Side-chain preferences of an antibody Fv against a Rubrobacter SCP2 domain

A surface that mixes exposed hydrocarbon with charged and backbone groups poses a chemical problem: a binder must cover the greasy parts without stranding the polar ones away from water. The site on the SCP2 domain-containing protein from Rubrobacter is such a surface, with methionine, phenylalanine and leucine lying near glycines and lysines in helices and adjoining loops.

Target: MEYGSAREYFEKMREELDADQIRELKGTYGFDIRDAGKFIVRFNEDGTLEVFDGDAGVEPDCTLMAKEKDWLSIVSGKTKPMSAFMTNKLKVKGSLGKAMKLQKVLDGGSR

Starting Fv: VH: QVQLVQSGAEVKKPGASVKVSCKASGYTFTLALIHWVRQAPGQGLEWMGYINTSVGLTKYNEKFKGKATMTSDTSASTAYMELSSLRSDDTAVYYCARTRAGHLAFAYWGQGTTVTVSS VL: DIVMTQSPSTLSASVGDRVTITCKASQSIDDFLAWYQQKPGKAPKLLISDATTLESGVPSRFSGSGSGTEFTLTISSLQPDDFATYFCQQNDDIPFTFGQGTKLEIK

A model of the two together, with the target as the first chain:
Amino acid sequence: MEYGSAREYFEKMREELDADQIRELKGTYGFDIRDAGKFIVRFNEDGTLEVFDGDAGVEPDCTLMAKEKDWLSIVSGKTKPMSAFMTNKLKVKGSLGKAMKLQKVLDGGSR
Amino acid sequence: QVQLVQSGAEVKKPGASVKVSCKASGYTFTLALIHWVRQAPGQGLEWMGYINTSVGLTKYNEKFKGKATMTSDTSASTAYMELSSLRSDDTAVYYCARTRAGHLAFAYWGQGTTVTVSS
Amino acid sequence: DIVMTQSPSTLSASVGDRVTITCKASQSIDDFLAWYQQKPGKAPKLLISDATTLESGVPSRFSGSGSGTEFTLTISSLQPDDFATYFCQQNDDIPFTFGQGTKLEIK
């Protein structure tokens, strides 16, 4: 699916992930999207997620950082997450394990 | 068929430097990080950091910042680690290592390079 | 830093024995744990990734279990080739950290 902005992606994220994917990710992820904003997503064990706009006073387990155009290329499937990481278009701070789980969901999650 | 072949053993005096090489083959060198791991005599394994061989960016274990400098040469498919201002407690075996796709465990290891620092 | 603690430090056993090595993490690392075997003078060899996944070519007598903070490596029937030192390693967060090792010796 293609998105017009990073904000649109995060607003619609509940529609893109099923409950099993959400449980697999379980944890708190930060997204620092240059030219779009900062988002925090909490993936709950009950298969629900919560999206927070900006710094919600919650410290994420890991933070993914990218330019908006690169983020949109990743979530649309035009660029593989690992390729973006190796070319420094996607940066990671914090838990690399959680980032790997997210990468697998983004790489294989489009239905 | 992935292989990591390291340079030979080194004996150095305190205060010198040493540069260990790790030549990769059997894959496209710029598609994976190269990690460095040390093992001092009688001690366990310590992760030292990695280099992103595509863009040259490094991440160091804070313990080794200022001691180790990681570089790579993509035309030679070779990663390097330089240790500066050597001390006797830098005596160790130094390994390069690489993950397999799909997980962050080290599936491929170089044979190790013994660096001995003797006063 | 995430501290990995292995027990026991040394384990004496005989061929045919079932042995278990444990590894504890100072915080949850989910399933981001690897097990390695190391013989004298050689590099570590990966046995198990993601706590439970057996690497290709590793004998099925090796198995891993656990998640969160407590993990085990089990060898169901010890063979002569299995006398070595074993390390666990977390790969959830940098710096990646290893347990101190368990030396498995012939009784």

Numbering is sequential along each chain. Binder residues are labelled VH or VL, and unlabelled residues belong to the target. All structures and effects on binding are a computational model's presumably reasonable estimates, and none has been measured.

Round 1 changes VL Phe32 to Tyr and VL Asp92 to Arg. The phenylalanine, in CDR-L1, rests against Gly97 and Lys101, while the aspartate, in CDR-L3, hydrogen-bonds to Ser95 and pairs its backbone with those of Leu96 and Gly97. Swap both in and predicted binding ends up much weaker than at the start. No reliable pose emerges, but arginine plausibly suffers beside the target's lysines.

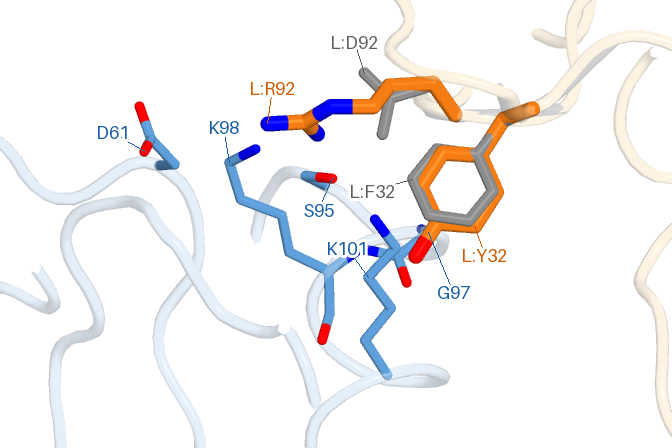
VL Phe32 to Tyr and VL Asp92 to Arg, overlaid on the earlier pose, with old side chains gray, new ones orange, and target Ser95, Gly97, Lys98 and Lys101 blue. Here and below, any dashes link polar atoms that lie close in one sampled model; a bond that most other predictions lack is treated as absent in the text.

Round 2 changes VH Val55 to Ile, in CDR-H2 against Thr87, and VH Leu104 to Glu, in CDR-H3 against Leu96 and Met100. In modelled binding, the pair is far inferior to the best design so far. The pose is uncertain, though placing a carboxylate on a hydrophobic patch is a likely cost.

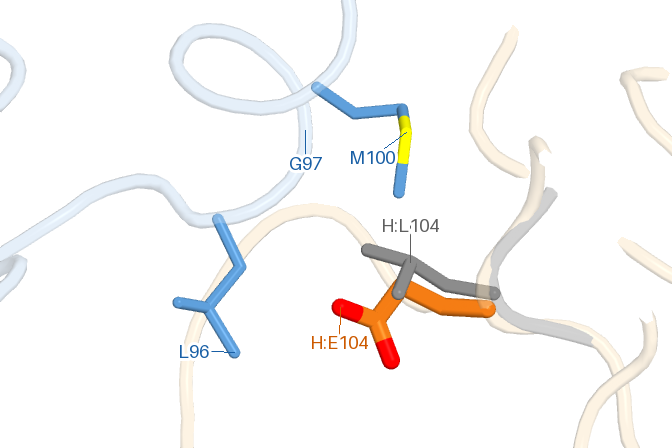
VH Leu104 to Glu, overlaid on the earlier pose beside Leu96, Gly97 and Met100.

Round 3 changes VH Leu31 to Asp and VH Ser54 to Val. The leucine, in CDR-H1, only grazes Met86, whereas the serine lies against it and hydrogen-bonds to its backbone. The predicted advantage goes to the best design so far, by a wide margin. The variant cannot be placed reliably, but valine lacks the hydroxyl that presumably makes this bond.

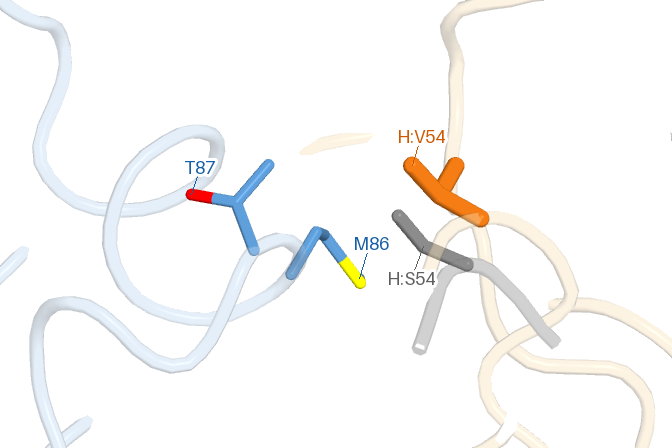
VH Ser54 to Val beside Met86 and Thr87.

Round 4 pairs VH Ser54 to Val with VH Ala32 to Tyr, replacing an alanine that brushes Met86. The Fv ends up a much weaker predicted binder, with no settled pose. Suspicion falls on the shared valine, although neither round isolates it.

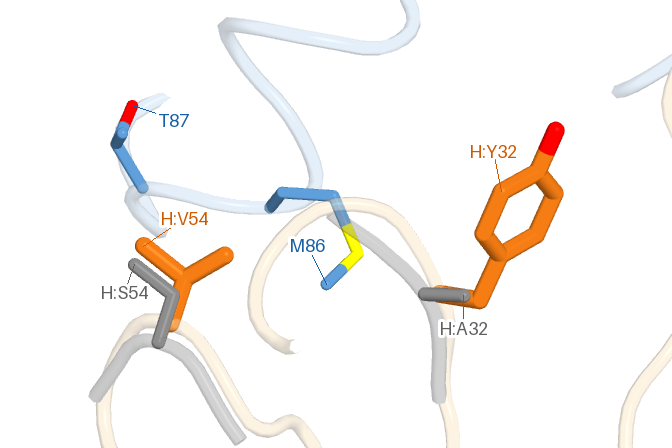
VH Ser54 to Val and VH Ala32 to Tyr, overlaid on the earlier pose near Met86 and Thr87.

Round 5 changes VL Phe96 to Tyr, where the CDR-L3 ring presses on target Leu96. This makes expected binding inferior to that of the best design so far. The geometry is unresolved, but the added hydroxyl may be poorly accommodated in a nonpolar contact.

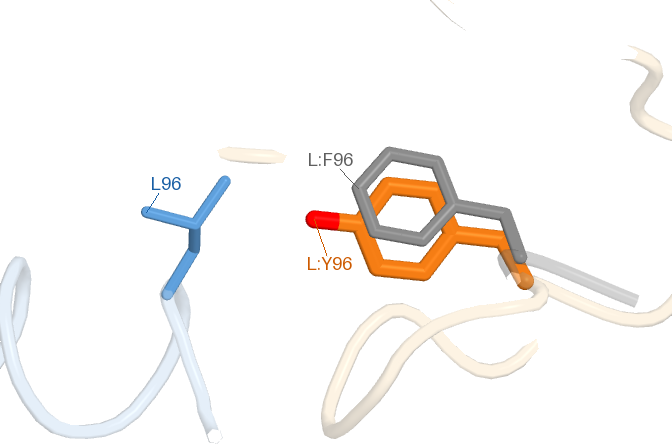
VL Phe96 to Tyr beside target Leu96.

Round 6 changes VH Thr53 to Ser, at the fringe of Met86, and VL Asp92 to Tyr, replacing the partner of Ser95. The prediction strongly favors the best design so far. No dependable pose results, though a bulky ring seems ill suited to the aspartate's close polar contacts.

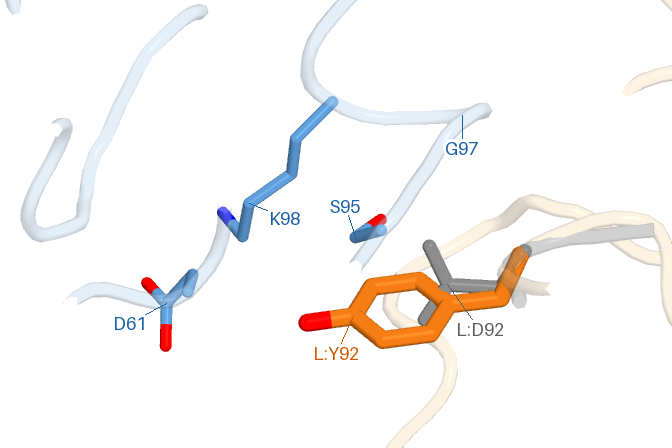
VL Asp92 to Tyr near Asp61, Ser95, Gly97 and Lys98.

Round 7 changes that same partner of Ser95 alone, VL Asp92 to Glu. With glutamate swapped in, computed binding is much weaker and the pose is uncertain. Because the charge is preserved, the position appears to need aspartate's short reach: one extra methylene may carry the carboxylate past its partner.

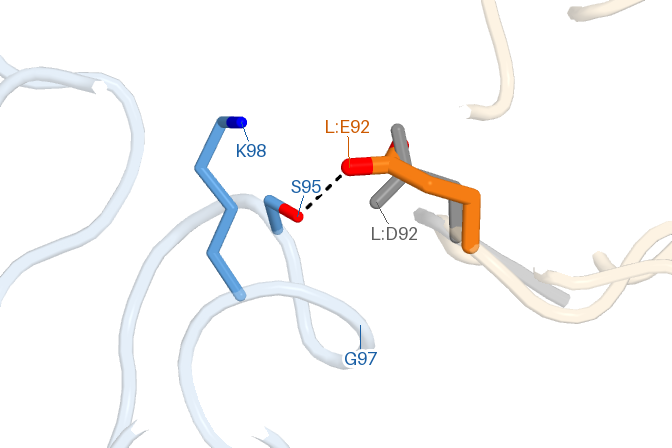
VL Asp92 to Glu near Ser95, Gly97 and Lys98.

Round 8 changes VH Tyr50 to His, in slight contact with Phe85, and VL Phe32 to Ala, over Gly97 and Lys101. In predicted binding the variant is far inferior to the best design so far. Its placement is doubtful, but alanine probably cannot cover the flat surface that a glycine offers to a ring.

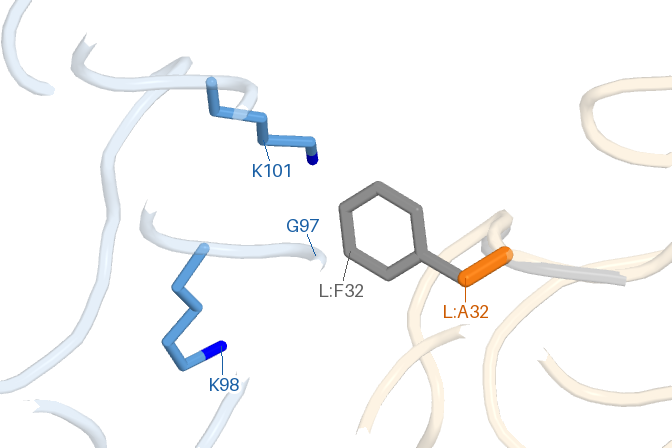
VL Phe32 to Ala, overlaid on the earlier pose near Gly97, Lys98 and Lys101.

Round 9 changes VH Asn52 to Asp. This CDR-H2 asparagine sits against Met86 and hydrogen-bonds to its backbone. The modelled advantage lies heavily with the best design so far. There is no trustworthy pose, but aspartate has nearly the same shape and cannot donate a hydrogen bond, suggesting that a target carbonyl needs the amide as a donor.

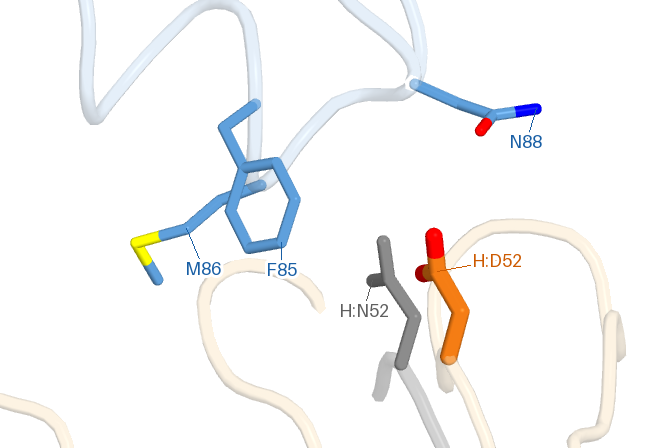
VH Asn52 to Asp near Phe85, Met86 and Asn88.

Round 10 changes VH Leu33 to Tyr, in CDR-H1 against Phe85 and Met86, and VL Phe96 to Asn, against target Leu96. Together they leave a much weaker predicted binder, without a clear pose. Crowding at the first contact or lost hydrophobic surface at the second could be responsible.

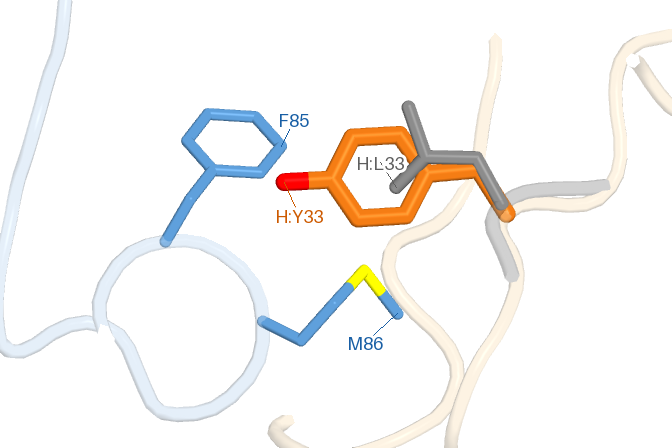
VH Leu33 to Tyr, overlaid on the earlier pose beside Phe85 and Met86.

Round 11 changes VH Tyr50 to Phe, at the edge of Phe85, and VH Asn52 to Leu, at the bond to Met86. Expected binding is inferior to that of the best design so far, and the pose is unresolved. Leucine also lacks a side-chain donor, which fits the reading of round 9, though the ring's lost hydroxyl may matter too.

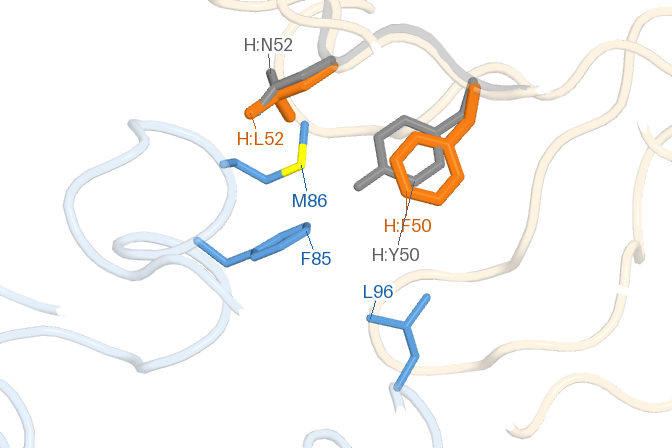
VH Asn52 to Leu and VH Tyr50 to Phe, overlaid on the earlier pose near Phe85, Met86 and Leu96.

Round 12 changes VL Ile94 to Leu, where the CDR-L3 isoleucine scarcely reaches Leu96. The predicted advantage goes to the variant, which replaces the start as the best design so far. The new leucine packs against Leu96, probably because moving the branch farther from the backbone brings a methyl group within reach.

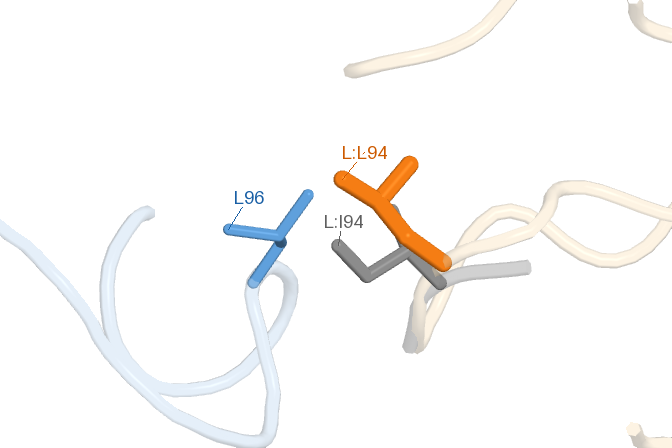
VL Ile94 to Leu beside target Leu96.

Round 13 changes VH Thr53 to Pro and VL Asp93 to Ile. In the current design the threonine grazes Met86, and the aspartate grazes Gly94 and Ser95. Swap both in and predicted binding becomes much stronger, so both are carried forward. Proline still only brushes Met86, and isoleucine Ser95, but neighboring VL Asp92 now bonds to the Gly97 backbone through its side chain instead of its own backbone. Proline may stiffen CDR-H2, or isoleucine may settle CDR-L3 differently, but their contributions cannot be separated.

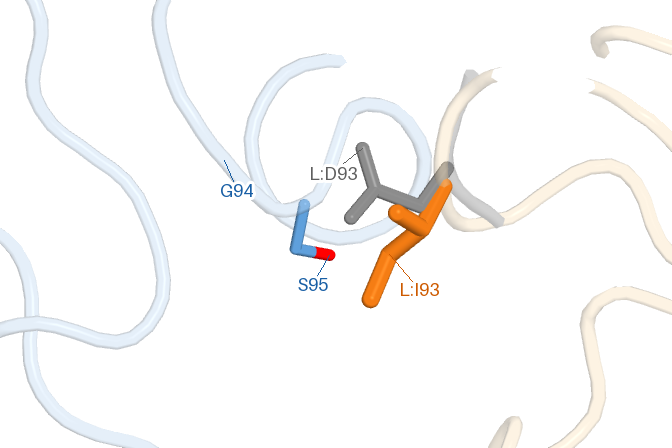
VL Asp93 to Ile beside Gly94 and Ser95.

Round 14 changes VH Gly102 to Lys, where the CDR-H3 backbone hydrogen-bonds to Lys104, and VL Phe32 to Tyr, over Gly97 and Lys101. Modelled binding is far inferior to that of the best design so far. Yet the old contacts persist, the new lysine leans on Lys104, and tyrosine adds hydrogen bonds to the backbones of Gly97 and Lys98. The contacts alone do not explain the loss, which may reflect repulsion between lysines or the cost of stripping water from the hydroxyl.

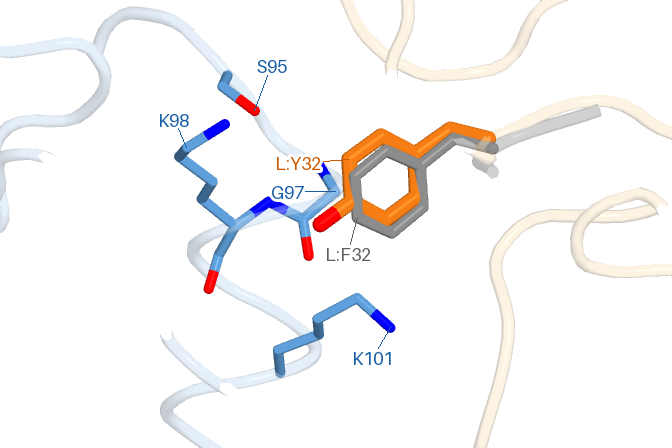
VL Phe32 to Tyr near Ser95, Gly97, Lys98 and Lys101.

Round 15 changes VH Leu31 to Ile, at the margin of Met86, and VH Gly102 to Glu, at the backbone bond to Lys104. The computed advantage lies with the variant, and both substitutions are kept. The contacts are unchanged and offer no explanation. Longer-range attraction between glutamate and the target's lysines is plausible, although isoleucine may contribute.

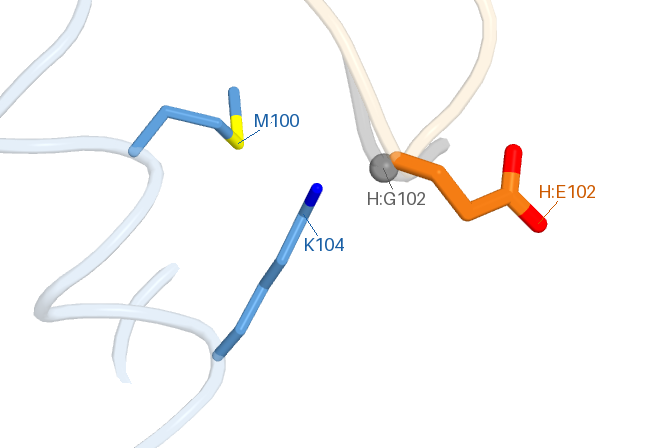
VH Gly102 to Glu near Met100 and Lys104.

Round 16 changes VH Ala32 to Ile, which replaces a faint contact with Met86, and VH Asn52 to Trp, which replaces the amide bonded to it. The Fv ends up a much weaker predicted binder. Isoleucine makes no stable contact, and although tryptophan lies against Met82, Phe85 and Met86, the asparagine's bond is gone. VH Ser54 also loses its bond, and VH Leu33 parts from Phe85 and Met86, suggesting that the large ring pushes its neighbors off the target.

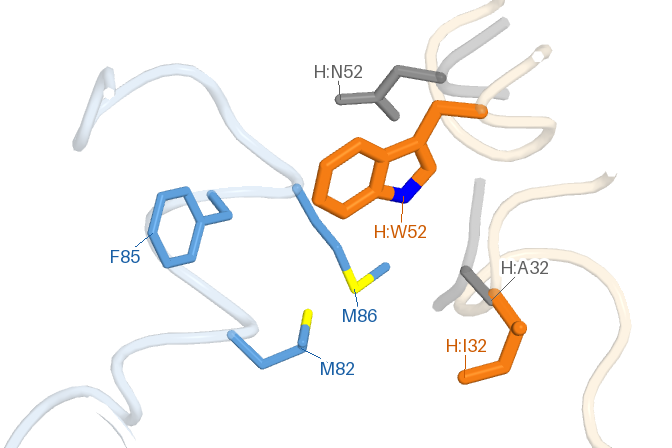
VH Asn52 to Trp and VH Ala32 to Ile near Met82, Phe85 and Met86.

Round 17 changes VH Ile31 to Ser and VH His103 to Gly, where the old residues skim Met86 and Met100 respectively. Predicted binding is on par with the best design so far, and neither substitution is kept. Both contacts remain marginal, so these side chains probably contribute little.

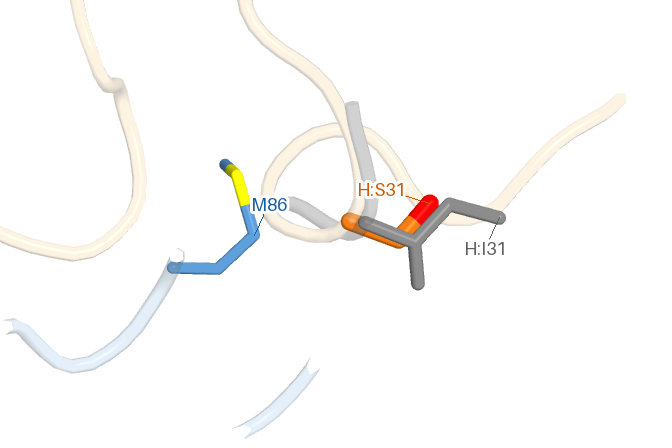
VH Ile31 to Ser beside Met86.

Round 18 changes VH Ile31 to Tyr, at the rim of Met86, and VH Leu104 to Ile, on Leu96 and Met100. The expected advantage stays with the best design so far. Tyrosine hardly meets Met86, and isoleucine keeps both of leucine's partners, so the contacts leave the decline unexplained. Branching nearer the backbone may fit the patch less well, but tyrosine could also be responsible.

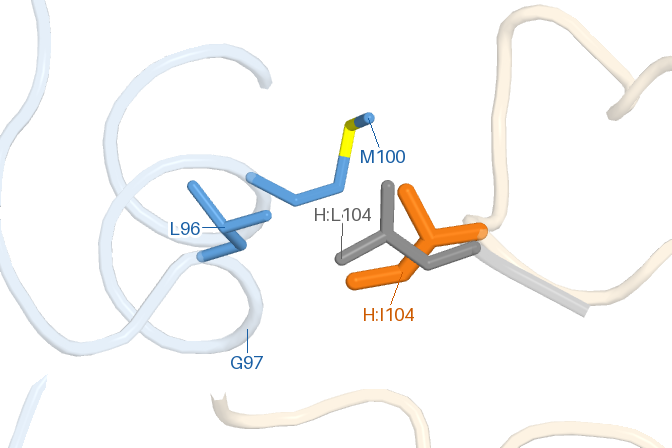
VH Leu104 to Ile beside Leu96, Gly97 and Met100.

The best design overall is that of round 15, which is predicted to bind much better than the start. It carries VH Leu31 to Ile, VH Thr53 to Pro, VH Gly102 to Glu, VL Asp93 to Ile and VL Ile94 to Leu. Its confidently modelled interface also includes salt bridges from VL Asp30 to Lys98 and from VL Asp31 to Lys101.

Final Fv: VH: QVQLVQSGAEVKKPGASVKVSCKASGYTFTIALIHWVRQAPGQGLEWMGYINPSVGLTKYNEKFKGKATMTSDTSASTAYMELSSLRSDDTAVYYCARTRAEHLAFAYWGQGTTVTVSS VL: DIVMTQSPSTLSASVGDRVTITCKASQSIDDFLAWYQQKPGKAPKLLISDATTLESGVPSRFSGSGSGTEFTLTISSLQPDDFATYFCQQNDILPFTFGQGTKLEIK

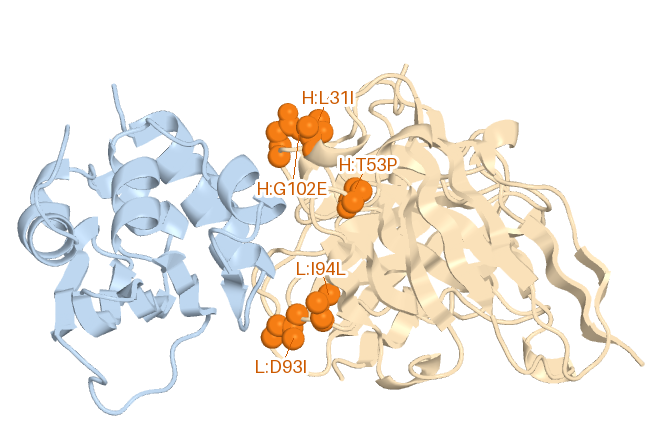
The final complex, with the target pale blue, the binder pale orange and side chains that differ from the start as orange spheres.

The predictions favor a binder that covers two hydrophobic patches and sets short polar side chains beside each. Around Phe85 and Met86, this means leucine at VH 33 and small hydrogen-bond donors, VH Asn52 and VH Ser54. Around Leu96 and Met100, it means VH Leu104, VL Leu94 and VL Phe96, with VL Asp92 bonded to Ser95 and the adjoining backbone, and VL Phe32 covering Gly97. Acidic residues face the lysines, while VH Pro53 and VL Ile93 are favored as a pair.

The predictions disfavor lengthening VL Asp92, removing the donor at VH 52 and adding a hydroxyl to VL Phe96. Less directly, the paired substitutions argue against charge on the hydrophobic patches, positive side chains near the lysines, and bulky rings in place of the residues that hold Met86.